The target is the Activator of Hsp90 ATPase homologue 1/2-like C-terminal domain-containing protein from Hyphomicrobiales, and the binder is a nanobody.

Target sequence: MDTAAESYARGKTAEPYGTMLAPETVRIERLLPGPIERVWSYLTDSDKRAKWFAGGPMELRQGGAVSLTFRNSDLSDGETHPDSVCSADGVDHVMTGVITKCEPPRLLSFNWSADGTGTDTTFELSQEGPDTRLVVTHRRIPNRMQLVNMSAGWHVHIGILIDLLSETTPRRFWPEQIRLMKVYQARFAE

Starting nanobody sequence: QVQLQESGGGTVQPGGSLKLSCSAAPEFFSSGSVIGWFRQAPGQEREFVAGILWKNGKTYYADSVKGRFTISRDNAMNAVYLQMNSVKAEDTAVYYCAATFLGFLATDPEAYLYWGQGTQVTVSS

All the structures and binding outcomes described here are computed, not measured. Residues are numbered sequentially along each chain as shown, not by an antibody scheme.

The first design carries E110D, a substitution in CDR3 that shortens an acidic side chain by one carbon. The calculation sees no real difference, so the starting nanobody remains the incumbent. E110 forms a salt bridge with the target's K182, and its backbone hydrogen-bonds to the same lysine. D110 keeps both contacts. The likely reason for the neutral result is that the negative charge facing the lysine is preserved.

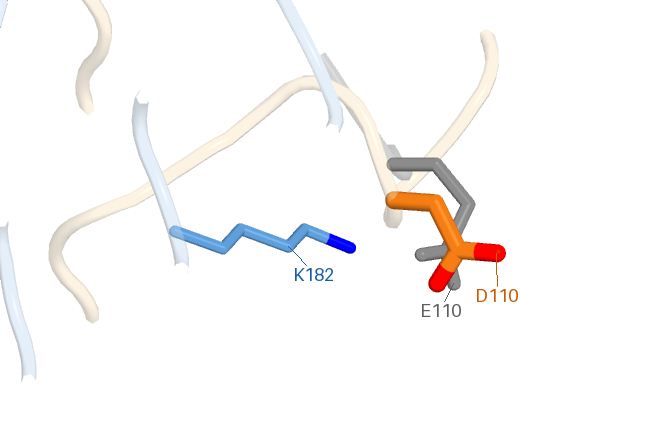
The E110D substitution, with the old side chain in gray, the new one in orange and the target's K182 in blue. Only one of the repeated predictions is pictured each time, with dashes for its possible hydrogen bonds; only those that persist from model to model count as bonds in the text.

Next comes G103K, which puts a long, positively charged side chain where CDR3 had none. Predicted affinity is essentially unchanged, and the incumbent stays. G103 has no steady contact with the target; K103 only grazes C86, D92 and H93. Nearby, F104 gains packing on D92, but E110 loses its backbone hydrogen bond to K182 and A111 its packing on I178. Any attraction between the new lysine and acidic D92 is probably offset by these losses.

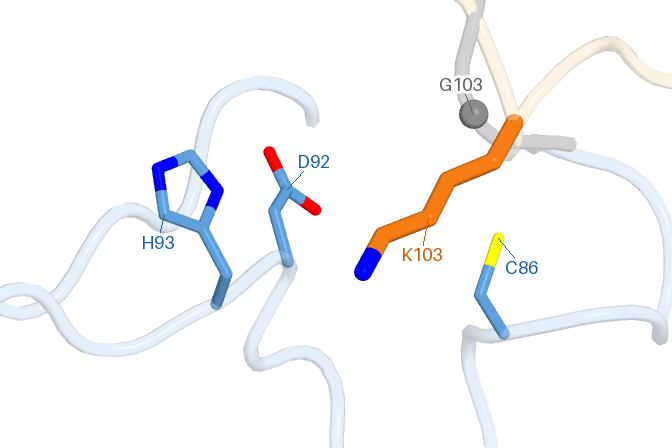
The G103K substitution beside the target's C86, D92 and H93.

L113F, also in CDR3, exchanges an aliphatic side chain for an aromatic one. The predicted effect is neutral, and the design is not carried forward. L113 packs on the target's M181 and Q185, with a backbone hydrogen bond to Q185. F113 keeps that bond and packs on I178, M181 and K182, while E110 loses its backbone bond to K182 and A111 lets go of I178. The ring appears to find enough nonpolar surface to make up for what its neighbors lose.

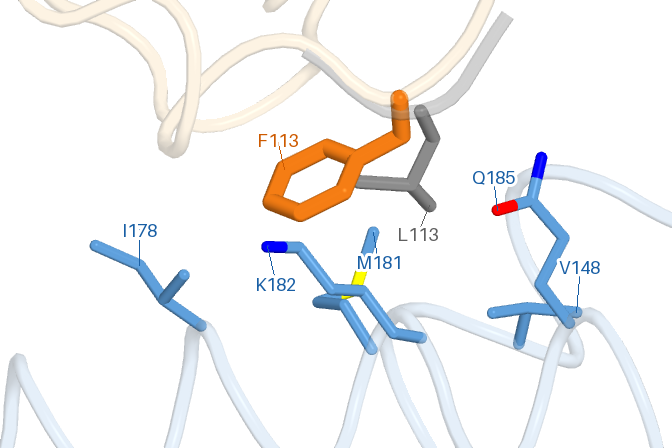
The L113F substitution, with the target's V148, I178, M181, K182 and Q185.

Three CDR3 substitutions then arrive together: F104L, D108F and L113W. The calculation strongly disfavors the combination, and the incumbent is kept. In the incumbent, F104 packs on the target's H81, S87 and W174, D108 lies loosely against D83, and L113 covers M181 and Q185. The new design has no reliably modelled placement, so its own contacts cannot be read. Losing an aromatic ring beside W174 and adding bulk at 108 and 113 may both hurt, but nothing here separates the three.

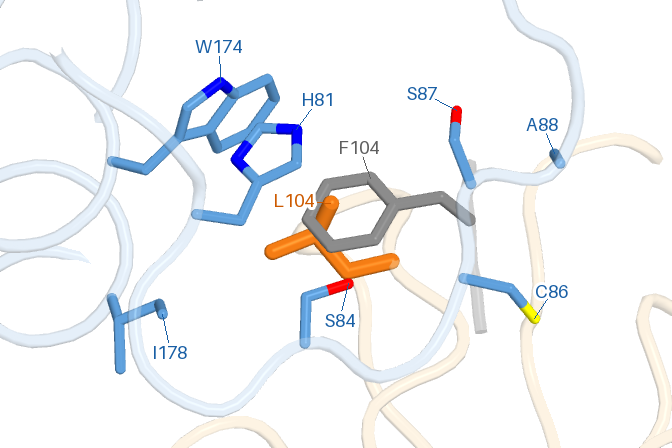
The F104L substitution laid onto the earlier design's pose, near the target's H81, S84, C86, S87, A88, W174 and I178.

F101L replaces an aromatic ring in CDR3 with a smaller aliphatic side chain. The modelled interaction gets stronger, and this design becomes the incumbent. F101 packs on the target's M145 and N149; L101 holds both and adds Q146. A plausible reason is that the smaller leucine settles more closely against this mixed surface, where a flat ring has no aromatic partner.

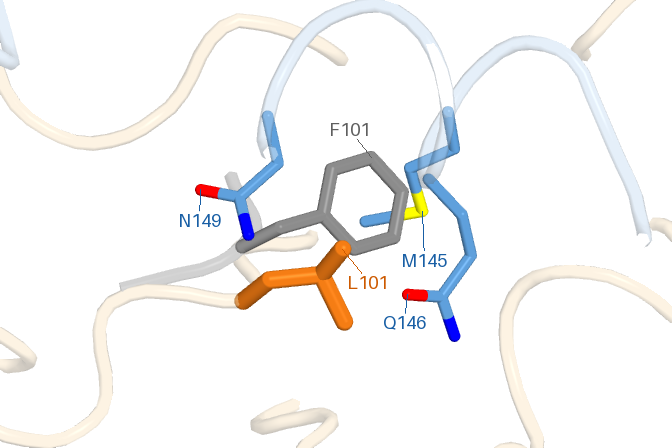
The F101L substitution, with the target's M145, Q146 and N149.

T100V, one position earlier, trades a hydroxyl for a methyl group at nearly constant size. The calculation favors it, and V100 joins L101 in the new incumbent. T100 makes only slight contact with the target's M145, whereas V100 packs on M181, taking over from L102, which gives up that methionine. The gain probably reflects a nonpolar side chain suiting a methionine-lined patch better than a polar one.

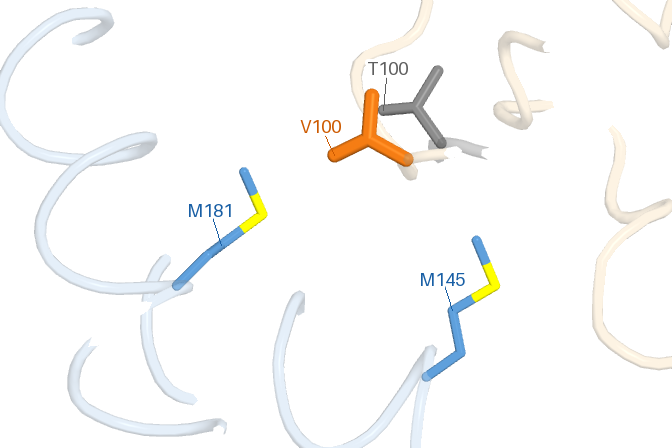
The T100V substitution, with the target's M145 and M181.

E110D is now tried again, this time alongside V100 and L101. Once more the predicted effect is close to nil, and E110 stays in the incumbent. The backbone hydrogen bond to the target's K182 survives, but the salt bridge does not. Meanwhile L113 adds packing on K182 and Y114 adds packing on Q185. These extra contacts may compensate for the weaker charge pairing.

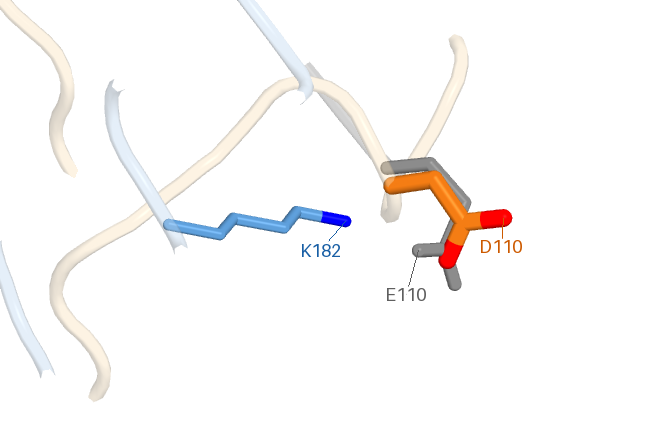
The E110D substitution in the newer design, with the target's K182.

The following design combines L105I, E110D and A111T, all in CDR3. Predicted affinity increases, and all three substitutions enter the incumbent. L105 packs on the target's C86; I105 packs on both V85 and C86 and pairs with them through backbone hydrogen bonds. D110 keeps the backbone bond to K182 without the salt bridge, T111 packs on I178 where A111 only brushed it, and D108 gains a backbone bond to D83. The added pairing along the target strand is a likely contributor, but the gain belongs to the trio. E110D alone has twice been neutral.

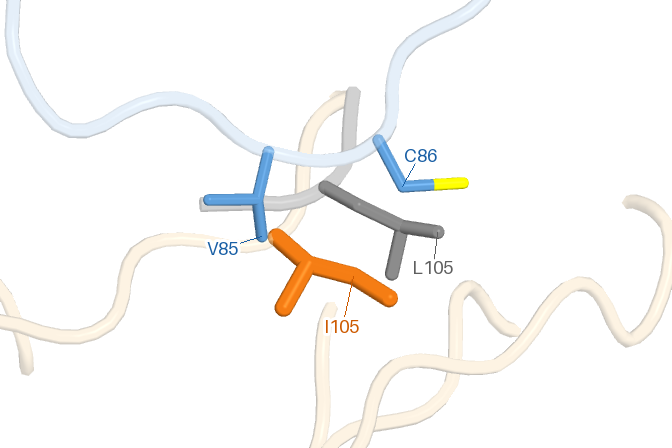
The L105I substitution, with the target's V85 and C86.

T107S, T111N and Y114F are introduced together. The predicted effect is strongly negative, and the incumbent is unchanged. T107 packs on the target's V85 and has a backbone hydrogen bond to D83; S107 loses the bond and most of the packing. N111 still packs on I178, F114 still packs on M145, and L113 even adds K182. The contacts that remain do not account for so large a drop, and no single substitution can be blamed.

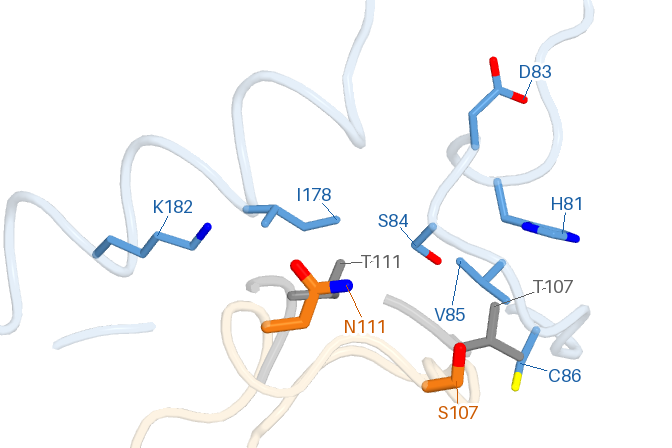
The T107S and T111N substitutions, with the target's H81, D83, S84, V85, C86, I178 and K182.

Another triple design brings S33W in CDR1 with A99L and I105Y in CDR3. It is disfavored by a wide margin, and the incumbent holds. S33 only skims the target's M145, A99 has no steady contact, and I105 pairs with and packs on V85 and C86. No dependable pose emerges for the variant. All three replacements are larger than the originals, so crowding is a reasonable suspicion, though it cannot be assigned to one position.

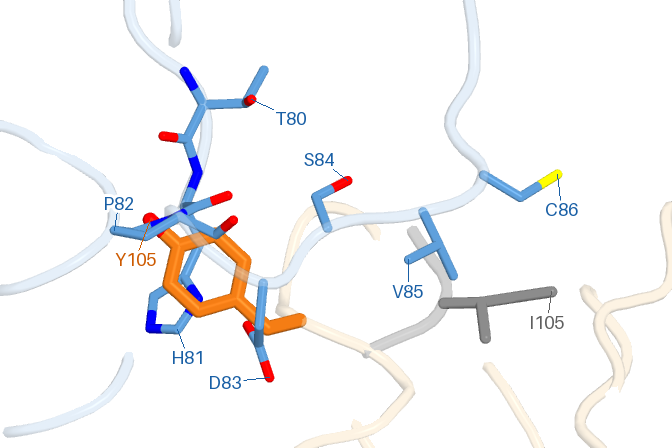
The I105Y substitution laid onto the earlier design's pose, near the target's T80, H81, P82, D83, S84, V85 and C86.

T107I swaps threonine's hydroxyl for a larger, wholly nonpolar side chain. The calculation rates the two designs about equal, so T107 stays. The backbone hydrogen bond to the target's D83 disappears, yet packing on V85 remains. The greasier isoleucine probably suits V85 well enough to offset the lost bond.

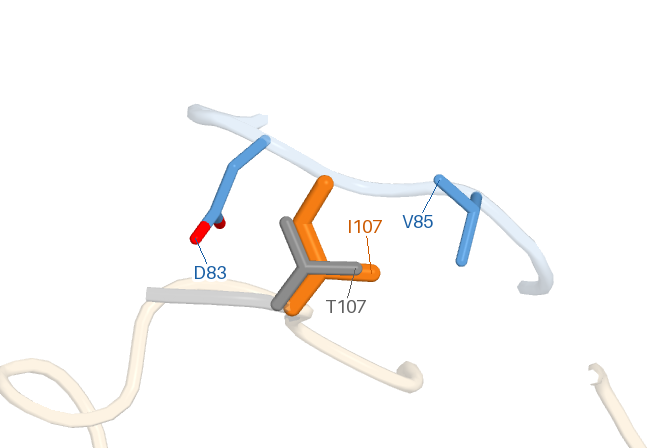
The T107I substitution, with the target's D83 and V85.

I105L returns position 105 to leucine while leaving D110 and T111 in place. Predicted affinity barely moves, and I105 is retained. L105 keeps a backbone pairing with the target's V85 and packing on C86, but gives up the pairing with C86 and the packing on V85. A106 and D108 now pack on D83, and T111 hydrogen-bonds to it. Both side chains are aliphatic and similar in size, which fits the even result and suggests that isoleucine alone does not explain the earlier three-part gain.

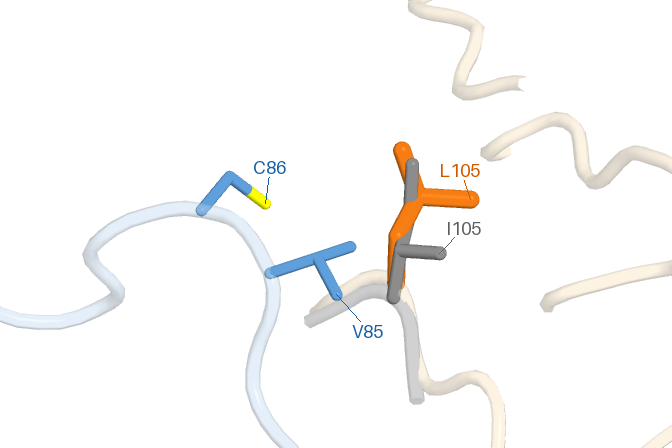
The I105L substitution, with the target's V85 and C86.

V100I lengthens the aliphatic side chain at position 100. This too is predicted to be neutral, and V100 remains. In the incumbent, V100 touches the target's M145 and M181 only lightly; I100 packs properly on M181, and L113 gains K182. The added carbon keeps the nonpolar character, but seems to bring no net benefit.

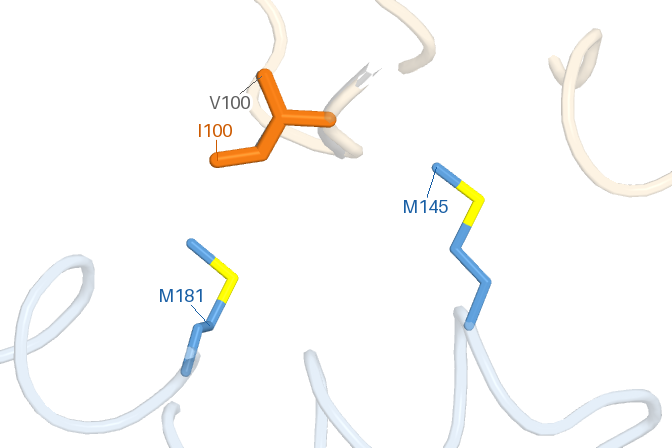
The V100I substitution, with the target's M145 and M181.

L113Y puts a ring with a hydroxyl at position 113. The modelled interaction becomes far weaker, and L113 is kept. L113 packs on the target's M181 and Q185 and has a backbone hydrogen bond to Q185, whereas Y113 yields no trustworthy pose. Since phenylalanine was tolerated here in the starting nanobody, ring size alone is a poor explanation; the polar hydroxyl may be the problem, although the background also differs.

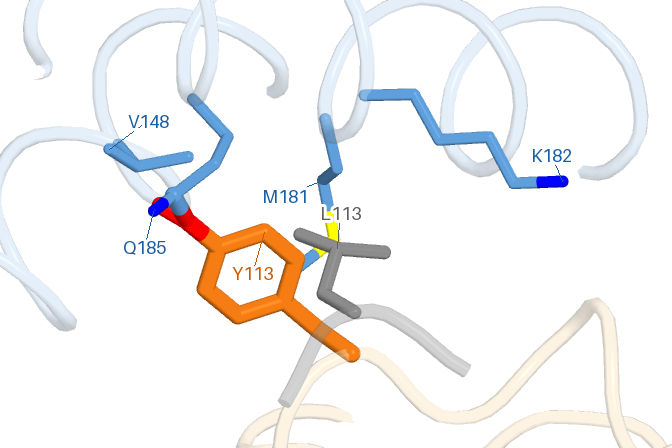
The L113Y substitution, with the target's V148, M181, K182 and Q185.

Y114V removes an aromatic ring from the end of CDR3. Predicted affinity decreases, and Y114 stays. The tyrosine packs on the target's M145; the valine merely grazes M145 and Q185. The backbone hydrogen bonds from L101 to N149 and from T107 to D83 are also lost, while E27 gains one to N143. The smaller side chain probably covers too little of the methionine.

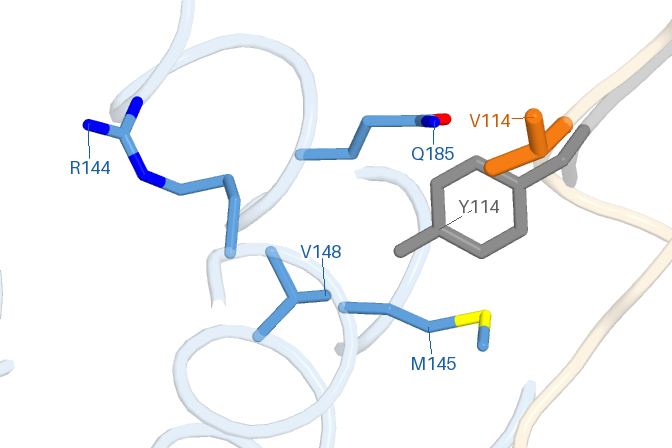
The Y114V substitution, with the target's R144, M145, V148 and Q185.

I105F tests an aromatic ring alone at position 105. The calculation disfavors it, and I105 stays in the incumbent. F105 still packs on the target's V85 but loses C86 and the backbone pairing with both residues, while D108 loses its backbone bond to D83. The bulkier ring is probably hard to fit while keeping the loop paired with the strand.

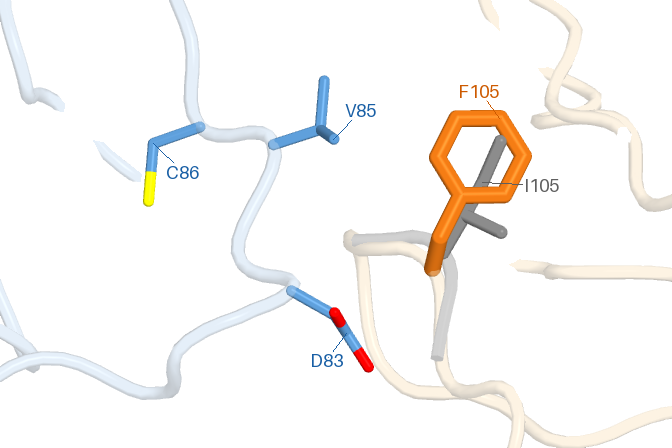
The I105F substitution, with the target's D83, V85 and C86.

V100D, I105W and D110W are then made at once. The predicted effect is heavily negative, and none is kept. The incumbent has V100 lightly against the target's M145 and M181, I105 paired with V85 and C86, and D110 bonded through its backbone to K182. The variant's pose is too uncertain to interpret. A charge facing methionines, a bulky ring at 105 and the loss of the acid near K182 are all plausible faults, but they cannot be told apart.

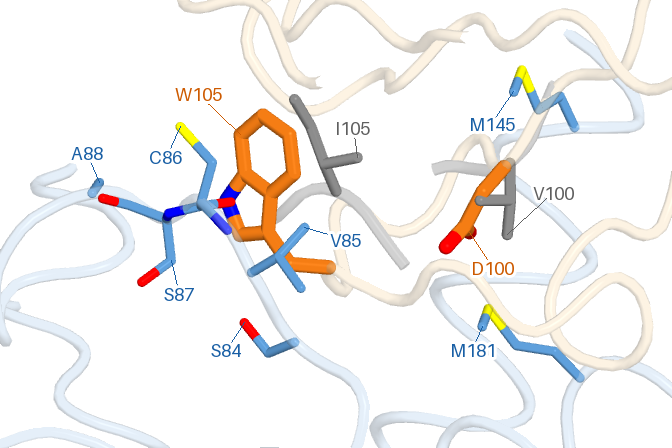
The V100D and I105W substitutions laid onto the earlier design's pose, near the target's S84, V85, C86, S87, A88, M145 and M181.

A106F replaces a very small CDR3 side chain with a large aromatic one. It is strongly disfavored, and A106 remains. The alanine lies lightly against the target's D83; the phenylalanine gives no reliable pose. A bulky, nonpolar ring is probably a poor match for a tight spot beside an acid.

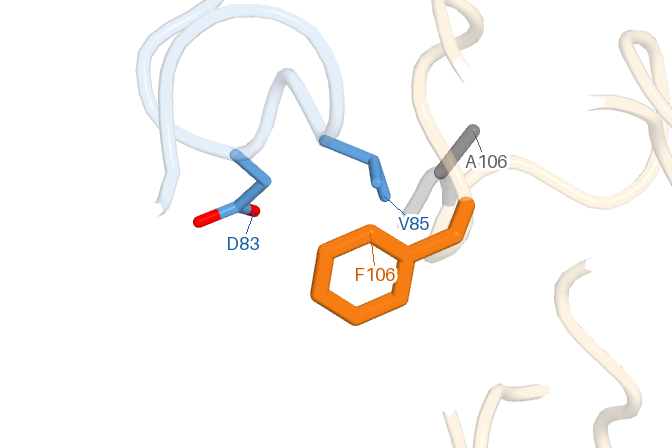
The A106F substitution, with the target's D83 and V85.

The overall best is therefore the incumbent carrying T100V, F101L, L105I, E110D and A111T, with a predicted improvement over the start that is large.

Final nanobody sequence: QVQLQESGGGTVQPGGSLKLSCSAAPEFFSSGSVIGWFRQAPGQEREFVAGILWKNGKTYYADSVKGRFTISRDNAMNAVYLQMNSVKAEDTAVYYCAAVLLGFIATDPDTYLYWGQGTQVTVSS

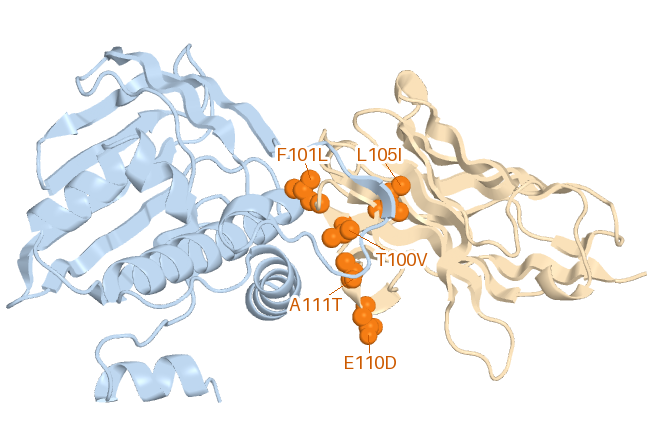
The whole final complex, with the target in pale blue, the binder in pale orange and the side chains that differ from the start as orange spheres.

For this target, the predictions favor a CDR3 that pairs with the strand at V85 and C86 and covers the nonpolar helix surface around M145, I178 and M181. Position 105 wants an aliphatic side chain: isoleucine and leucine score alike, phenylalanine does worse, and tyrosine and tryptophan appear only in failed combinations. Position 101 favors leucine over phenylalanine, and position 100 favors valine over threonine, with isoleucine equivalent to valine. At 113, leucine is the safe choice; phenylalanine is tolerated in the starting background, but tyrosine is strongly disfavored in the later one. Position 114 needs more than valine offers against M145, and tyrosine serves well; phenylalanine there has not been tested alone.

Position 110 accepts either acid near K182, and 107 accepts threonine or isoleucine against V85. Position 106 should stay small beside D83. Keeping F104 against H81, S87 and W174 looks prudent, though its replacement was tested only in company. Threonine at 111 belongs to a favorable trio, so its own share is unknown. Above all, the predictions advise against large aromatic side chains at 105 and 106, and against changing several contact positions at once.